A binder for this site must cover a patch of nonpolar side chains while satisfying the histidines and acidic residues around it. The target is the IIA component of a glucose-subfamily PTS system from Clostridia, and the binder is a 71-residue, three-helix miniprotein. All structures and binding outcomes here are computed, not measured.

Target sequence: MFEFLKKKVVAPDDVLAAPIKGMAVPSSSINDPTFGQEMLGKGMAIEPSEGKLYSPIDGSVAVVIDTKHALSIVSDNGAEILMHVGLDTVKLKGKYFTPKVSVGDKVKKGDLILEFDIDALKGEGFDVITPIIICNSDIYKEVKTNVGQEVSVGDTIIELTK

Starting binder: NLRDRVLRLFRELRKNPLNPEYRQRFVDRAQEILDAHDPNSDDIEDIRLIDTLTIMAQLYASWAAALAAAQ

Each trial mutates the template, the best design so far. Residues belong to the binder unless assigned to the target.

Trial 1 puts tryptophan in place of Asp51 on helix 3, and predicted binding is far weaker than the template's. Aspartate hydrogen-bonds to target His69 and His84, whereas tryptophan keeps only the packing against target Val90. The histidines probably suit a compact, acidic partner.

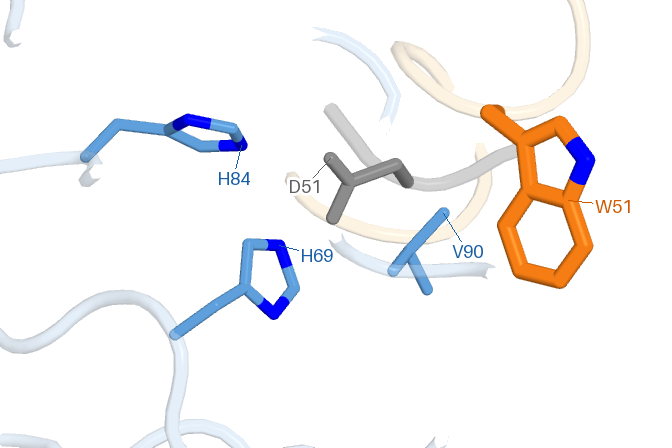
Tryptophan (orange) in place of Asp51 (gray), with target His69, His84 and Val90 (blue). Throughout, dashed lines are the polar contacts of just the one model drawn; only those that persist from model to model count as bonds in the text.

In trial 2, threonine in place of Gln58 with lysine in place of Trp63 is a predicted gain for binding. On helix 3, position 58 still rests against target Val63, while position 63 lets go of target Val74. Tyr60 gains a hydrogen bond to target Glu80 and Ser62 loses one to target Ala62, leaving no obvious cause. This design becomes the template.

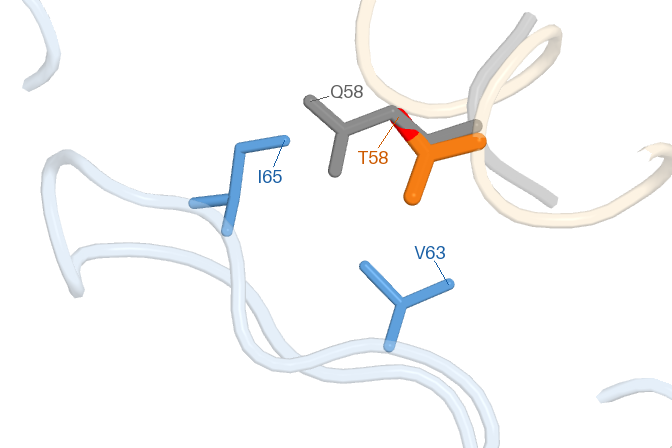
Threonine in place of Gln58, with target Val63 and Ile65.

Calculations for trial 3 indicate that tyrosine in place of Arg23 with lysine in place of Arg48 disfavors complex formation. Position 23, on helix 2, loses its salt bridge to target Glu80. On helix 3, Arg48 pairs with target Asp32 and Asp88, but lysine bridges only to the former. Either loss could be responsible.

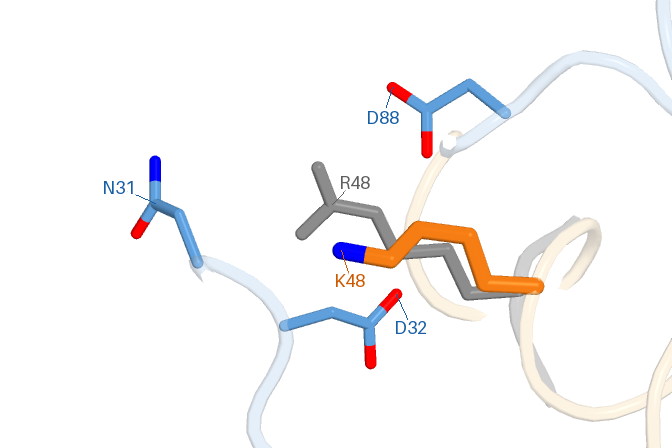
Lysine in place of Arg48, with target Asn31, Asp32 and Asp88.

Trial 4 restores glutamine in place of Thr58, and the computed outcome is flat. Both side chains lie against target Val63. The template keeps threonine, though the result suggests that position 63 accounts for the gain in trial 2.

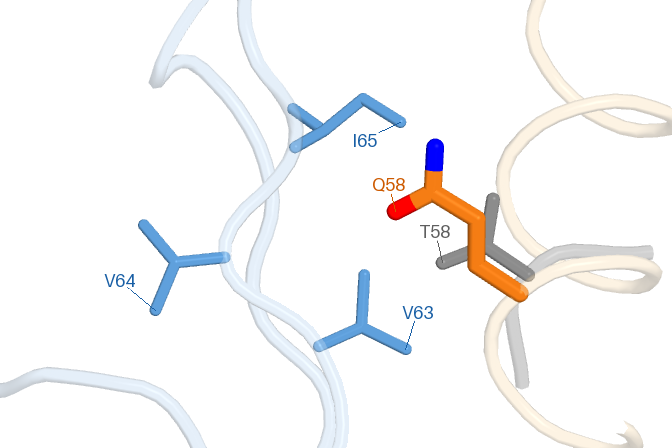
Glutamine in place of Thr58, with target Val63, Val64 and Ile65.

With aspartate in place of Arg14 and methionine in place of Arg23, trial 5 is predicted to rank below the template. Arg14, on helix 1, hydrogen-bonds to the backbone of target Glu38 and pairs with target Asp138. Neither replacement holds a steady contact, and the binder shifts. An acid at position 14 may be repelled by this acidic edge.

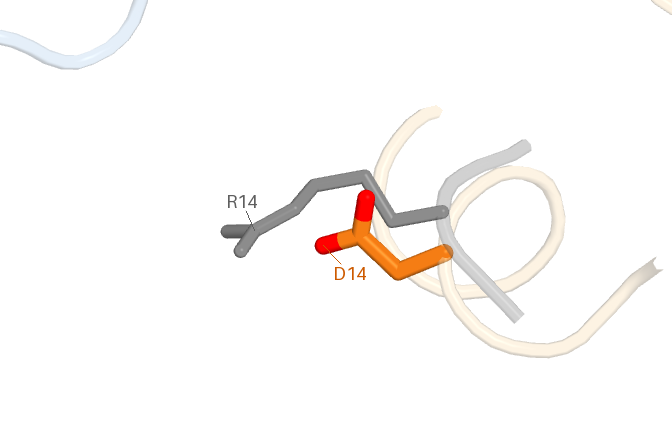
Aspartate in place of Arg14, with the old binder overlaid on the new pose.

Trial 6 combines lysine in place of Arg14, lysine in place of Arg23 and methionine in place of Ala65, and modelled binding is far weaker. Lys14 hydrogen-bonds to the backbone of target Cys135, but neither lysine keeps its predecessor's salt bridge. Met65, on helix 3, finds no lasting partner. Positive charge alone may not substitute for arginine's reach and broad guanidinium group.

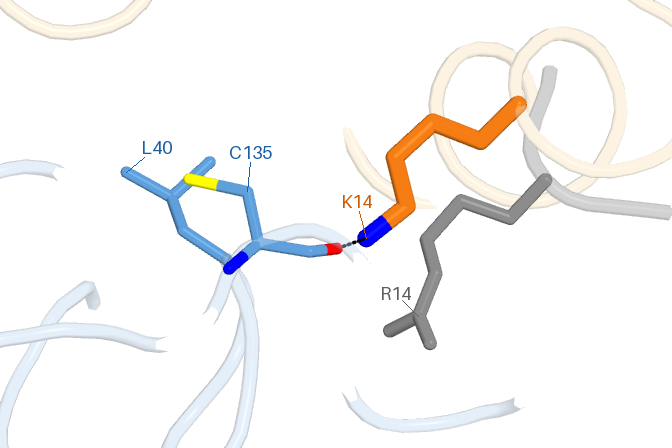
Lysine in place of Arg14, with target Leu40 and Cys135 and the old binder overlaid on the new pose.

In trial 7, threonine in place of Arg48 with arginine in place of Ala65 is a large predicted loss for binding. The short, neutral threonine offers a hydrogen bond to target Asp88 where arginine makes salt bridges. Arg65 makes no steady contact, so its charge apparently cannot compensate.

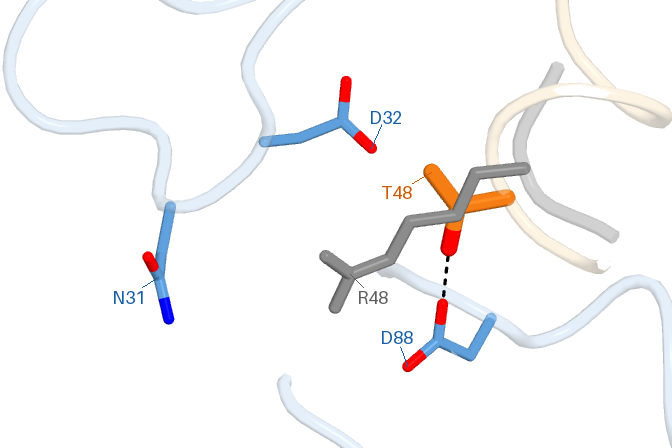
Threonine in place of Arg48, with target Asn31, Asp32 and Asp88.

Calculations for trial 8 indicate that valine in place of Leu59 disfavors binding. Leucine extends from helix 3 to target Val63 and Cys135, while valine only grazes target Val63 and Ser72. The shorter, beta-branched side chain probably fits this space less well.

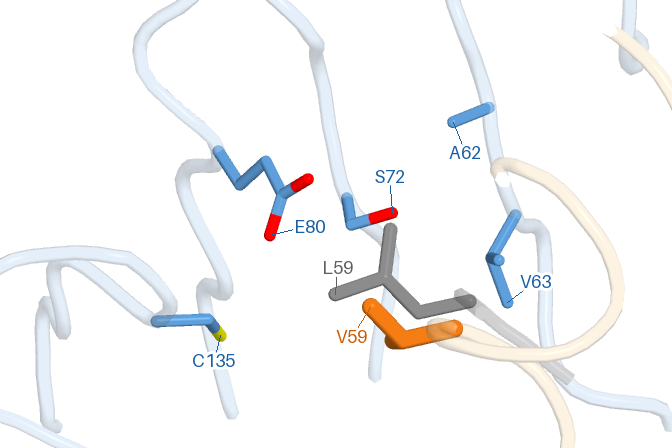
Valine in place of Leu59, with target Val63, Ser72 and Cys135.

Trial 9 puts methionine in place of Arg23, histidine in place of Asp51 and isoleucine in place of Thr58, and the computed outcome is strongly negative. His51 still hydrogen-bonds to the target histidines, and Ile58 still meets target Val63. Losing aspartate's charge or the Arg23 salt bridge could explain the drop, but the effects are not separated.

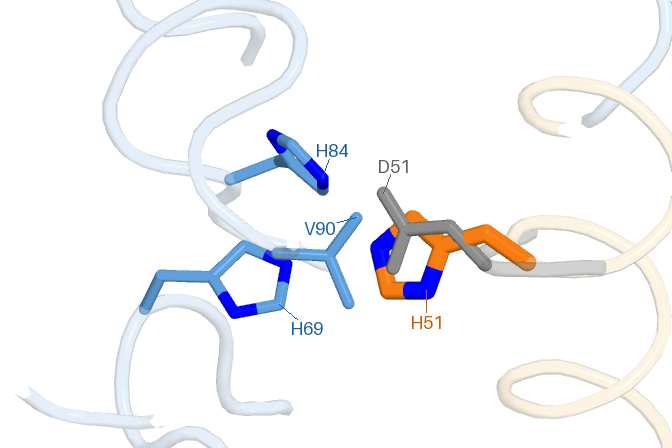
Histidine in place of Asp51, with target His69, His84 and Val90.

With threonine in place of Arg48 and lysine in place of Tyr60, trial 10 is expected to rank far below the template. These helix 3 mutations remove side chains that engage target Asp32, Asp88 and Glu80. The binder cannot be placed reliably, so its new contacts are unknown.

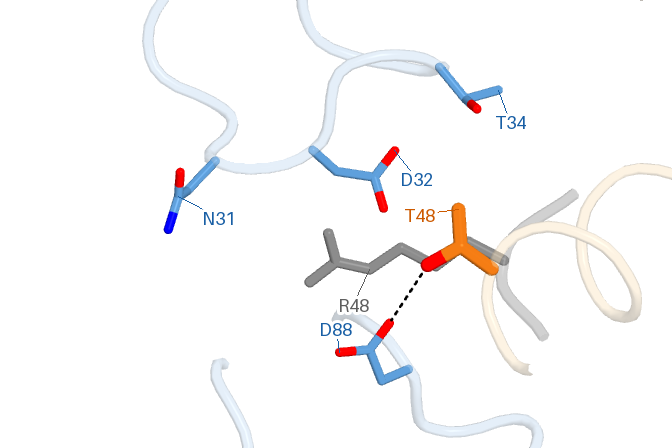
Threonine in place of Arg48, with target Asp32, Thr34 and Asp88.

Trial 11 has phenylalanine in place of Tyr60, tryptophan in place of Ala64 and tyrosine in place of Ala68, and predicted binding is about equivalent. Phenylalanine lacks the hydroxyl that bonds to target Glu80. Near the end of helix 3, Trp64 and Tyr68 both cover target Val74, and the tryptophan also reaches target Val103. The added packing may offset a loss or simply contribute little.

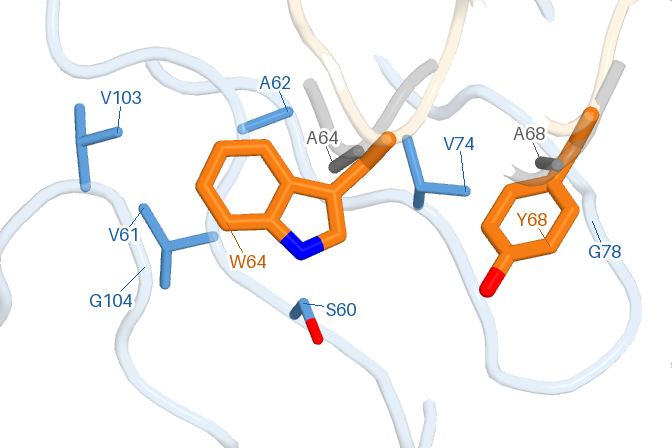
Tryptophan in place of Ala64 and tyrosine in place of Ala68, with target Ala62, Val74 and Val103.

In trial 12, tyrosine in place of Leu7 on helix 1 is a modelled gain for binding. Leucine touches only target Met39. Tyrosine keeps that contact, lies against target Thr34 and hydrogen-bonds to its backbone and side chain. A ring tipped with a hydroxyl seems to suit this partly polar surface, and Tyr7 joins the template.

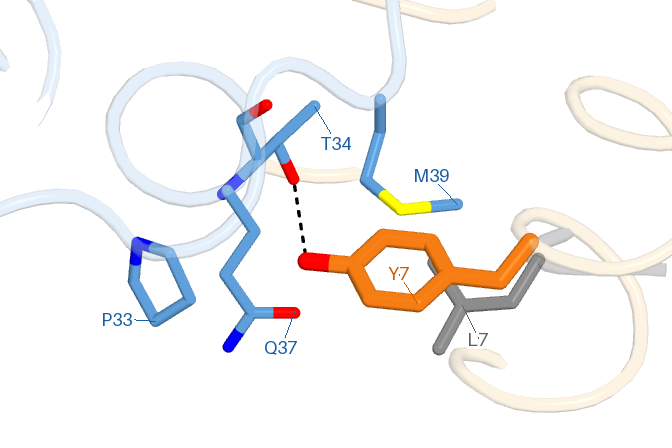
Tyrosine in place of Leu7, with target Pro33, Thr34, Gln37 and Met39.

Calculations for trial 13 indicate that isoleucine in place of Leu13 with tryptophan in place of Lys63 is roughly neutral. Position 13, on helix 1, has no steady target contact either way. Trp63 regains target Val74 as Tyr60 loses target Glu80. Any advantage of lysine at position 63 thus seems to depend on the surrounding sequence.

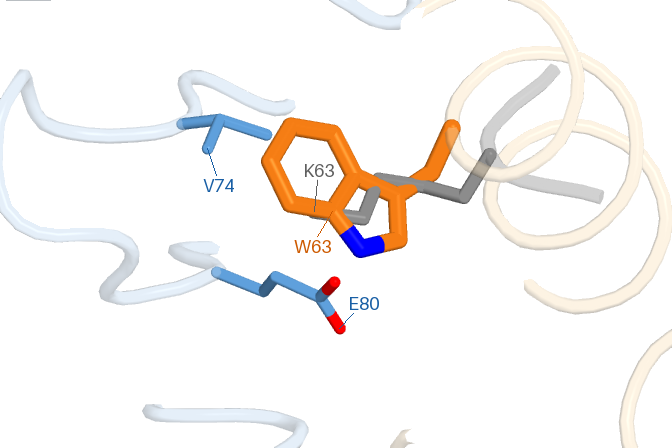
Tryptophan in place of Lys63, with target Val74 and Glu80.

Trial 14 puts glutamate in place of Arg14 and leucine in place of Lys63, and the computed outcome is sharply negative. Leu63 leans on target Glu80, but position 14 loses target Glu38, Gly41 and Asp138. The binder shifts, and Tyr7 leaves target Thr34. As in trial 5, charge repulsion is a plausible cause.

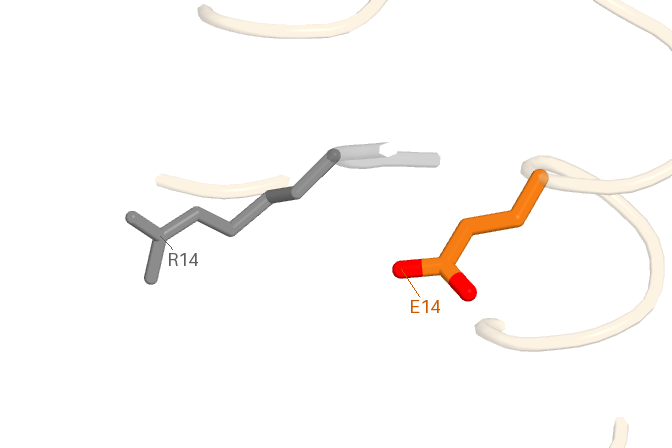
Glutamate in place of Arg14, with the old binder overlaid on the new pose.

With tyrosine in place of Ile44, valine in place of Thr54 and tyrosine in place of Leu59, all on helix 3, trial 15 is predicted to rank below the template. Position 44 loosens against target Asp88, and position 54 still only brushes target Ile65. Tyr59 gives up target Cys135 for broader packing and a hydrogen bond to target Glu80, so new contacts need not improve a design.

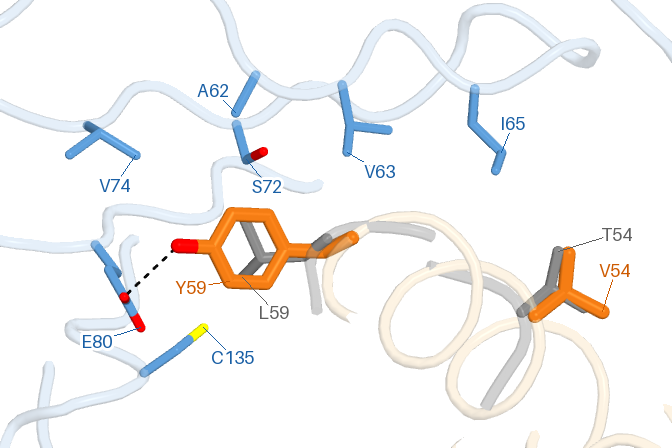
Tyrosine in place of Leu59 and valine in place of Thr54, with target Val63, Ile65, Glu80 and Cys135.

Trial 16 has aspartate in place of Ile55 and leucine in place of Tyr60, and modelled binding is about equivalent. Ile55, midway along helix 3, sits against target Ile65, Ala70 and Leu82, and aspartate keeps only the last. Leu60 cannot hydrogen-bond to target Glu80. The contacts do not explain why these losses are tolerated.

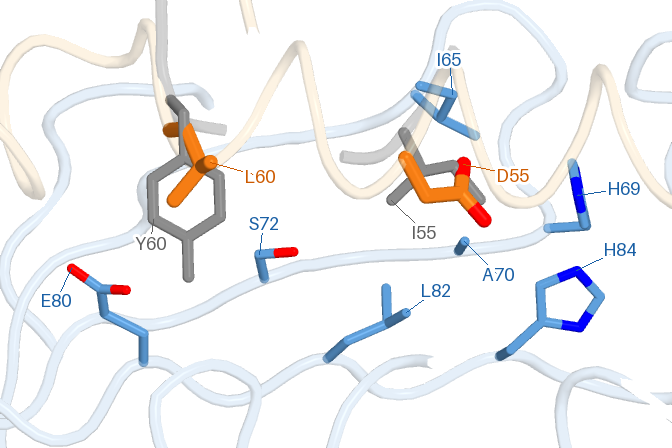
Aspartate in place of Ile55 and leucine in place of Tyr60, with target Ile65, Ala70, Glu80 and Leu82.

In trial 17, isoleucine in place of Leu13, glutamine in place of Thr58 and leucine in place of Ala64 together are a predicted gain for binding. Gln58 stays against target Val63, and neither Ile13 nor Leu64 holds a steady target contact. Lys63 takes over from Tyr60 against target Glu80. These contacts give no clear reason for the gain, and all three mutations are carried forward.

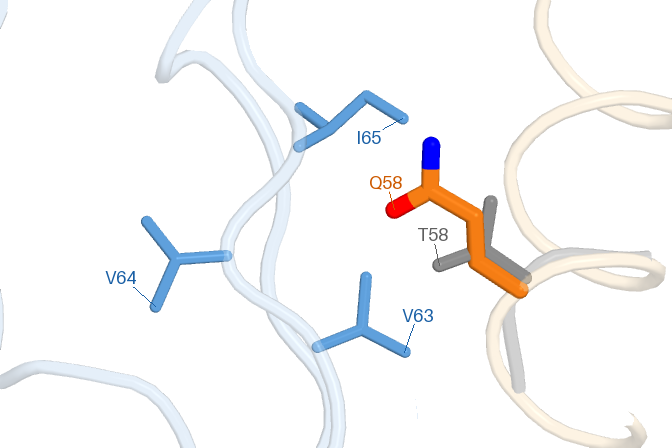
Glutamine in place of Thr58, with target Val63, Val64 and Ile65.

This design is the best overall, with a confidently modelled interface and a predicted rank far above the start. It differs from the start at Tyr7, Ile13, Lys63 and Leu64.

Final binder: NLRDRVYRLFREIRKNPLNPEYRQRFVDRAQEILDAHDPNSDDIEDIRLIDTLTIMAQLYASKLAALAAAQ

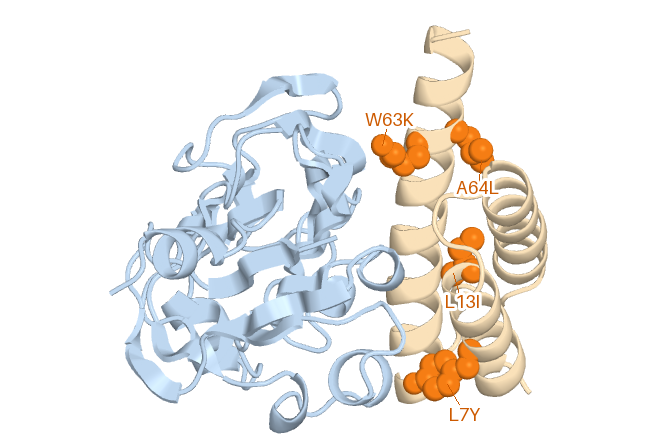
The final complex, with the target pale blue, the binder pale orange and side chains that differ from the start as orange spheres.

The predictions favor a binder that lays helix 3 across the nonpolar patch and answers the polar groups around it. Single mutations give the clearest evidence: a compact acid at position 51 for target His69 and His84, leucine at 59 reaching target Cys135, and tyrosine at 7 for target Thr34 and Met39. The predictions also favor arginines at 14, 23 and 48, facing target Asp138, Glu80 and Asp88 respectively. Every variant lacking one ranks lower, although none is changed alone. Phe10, Thr52 and Met56 cover target Leu40 but remain untested, while positions 55, 58, 60 and 63 tolerate some variety.

The choices to avoid, by these predictions, are a bulky ring at 51, valine at 59, and probably an acid at 14 or lysine as a stand-in for those arginines. Large aromatics near the end of helix 3 bring no net predicted benefit in the combination tried.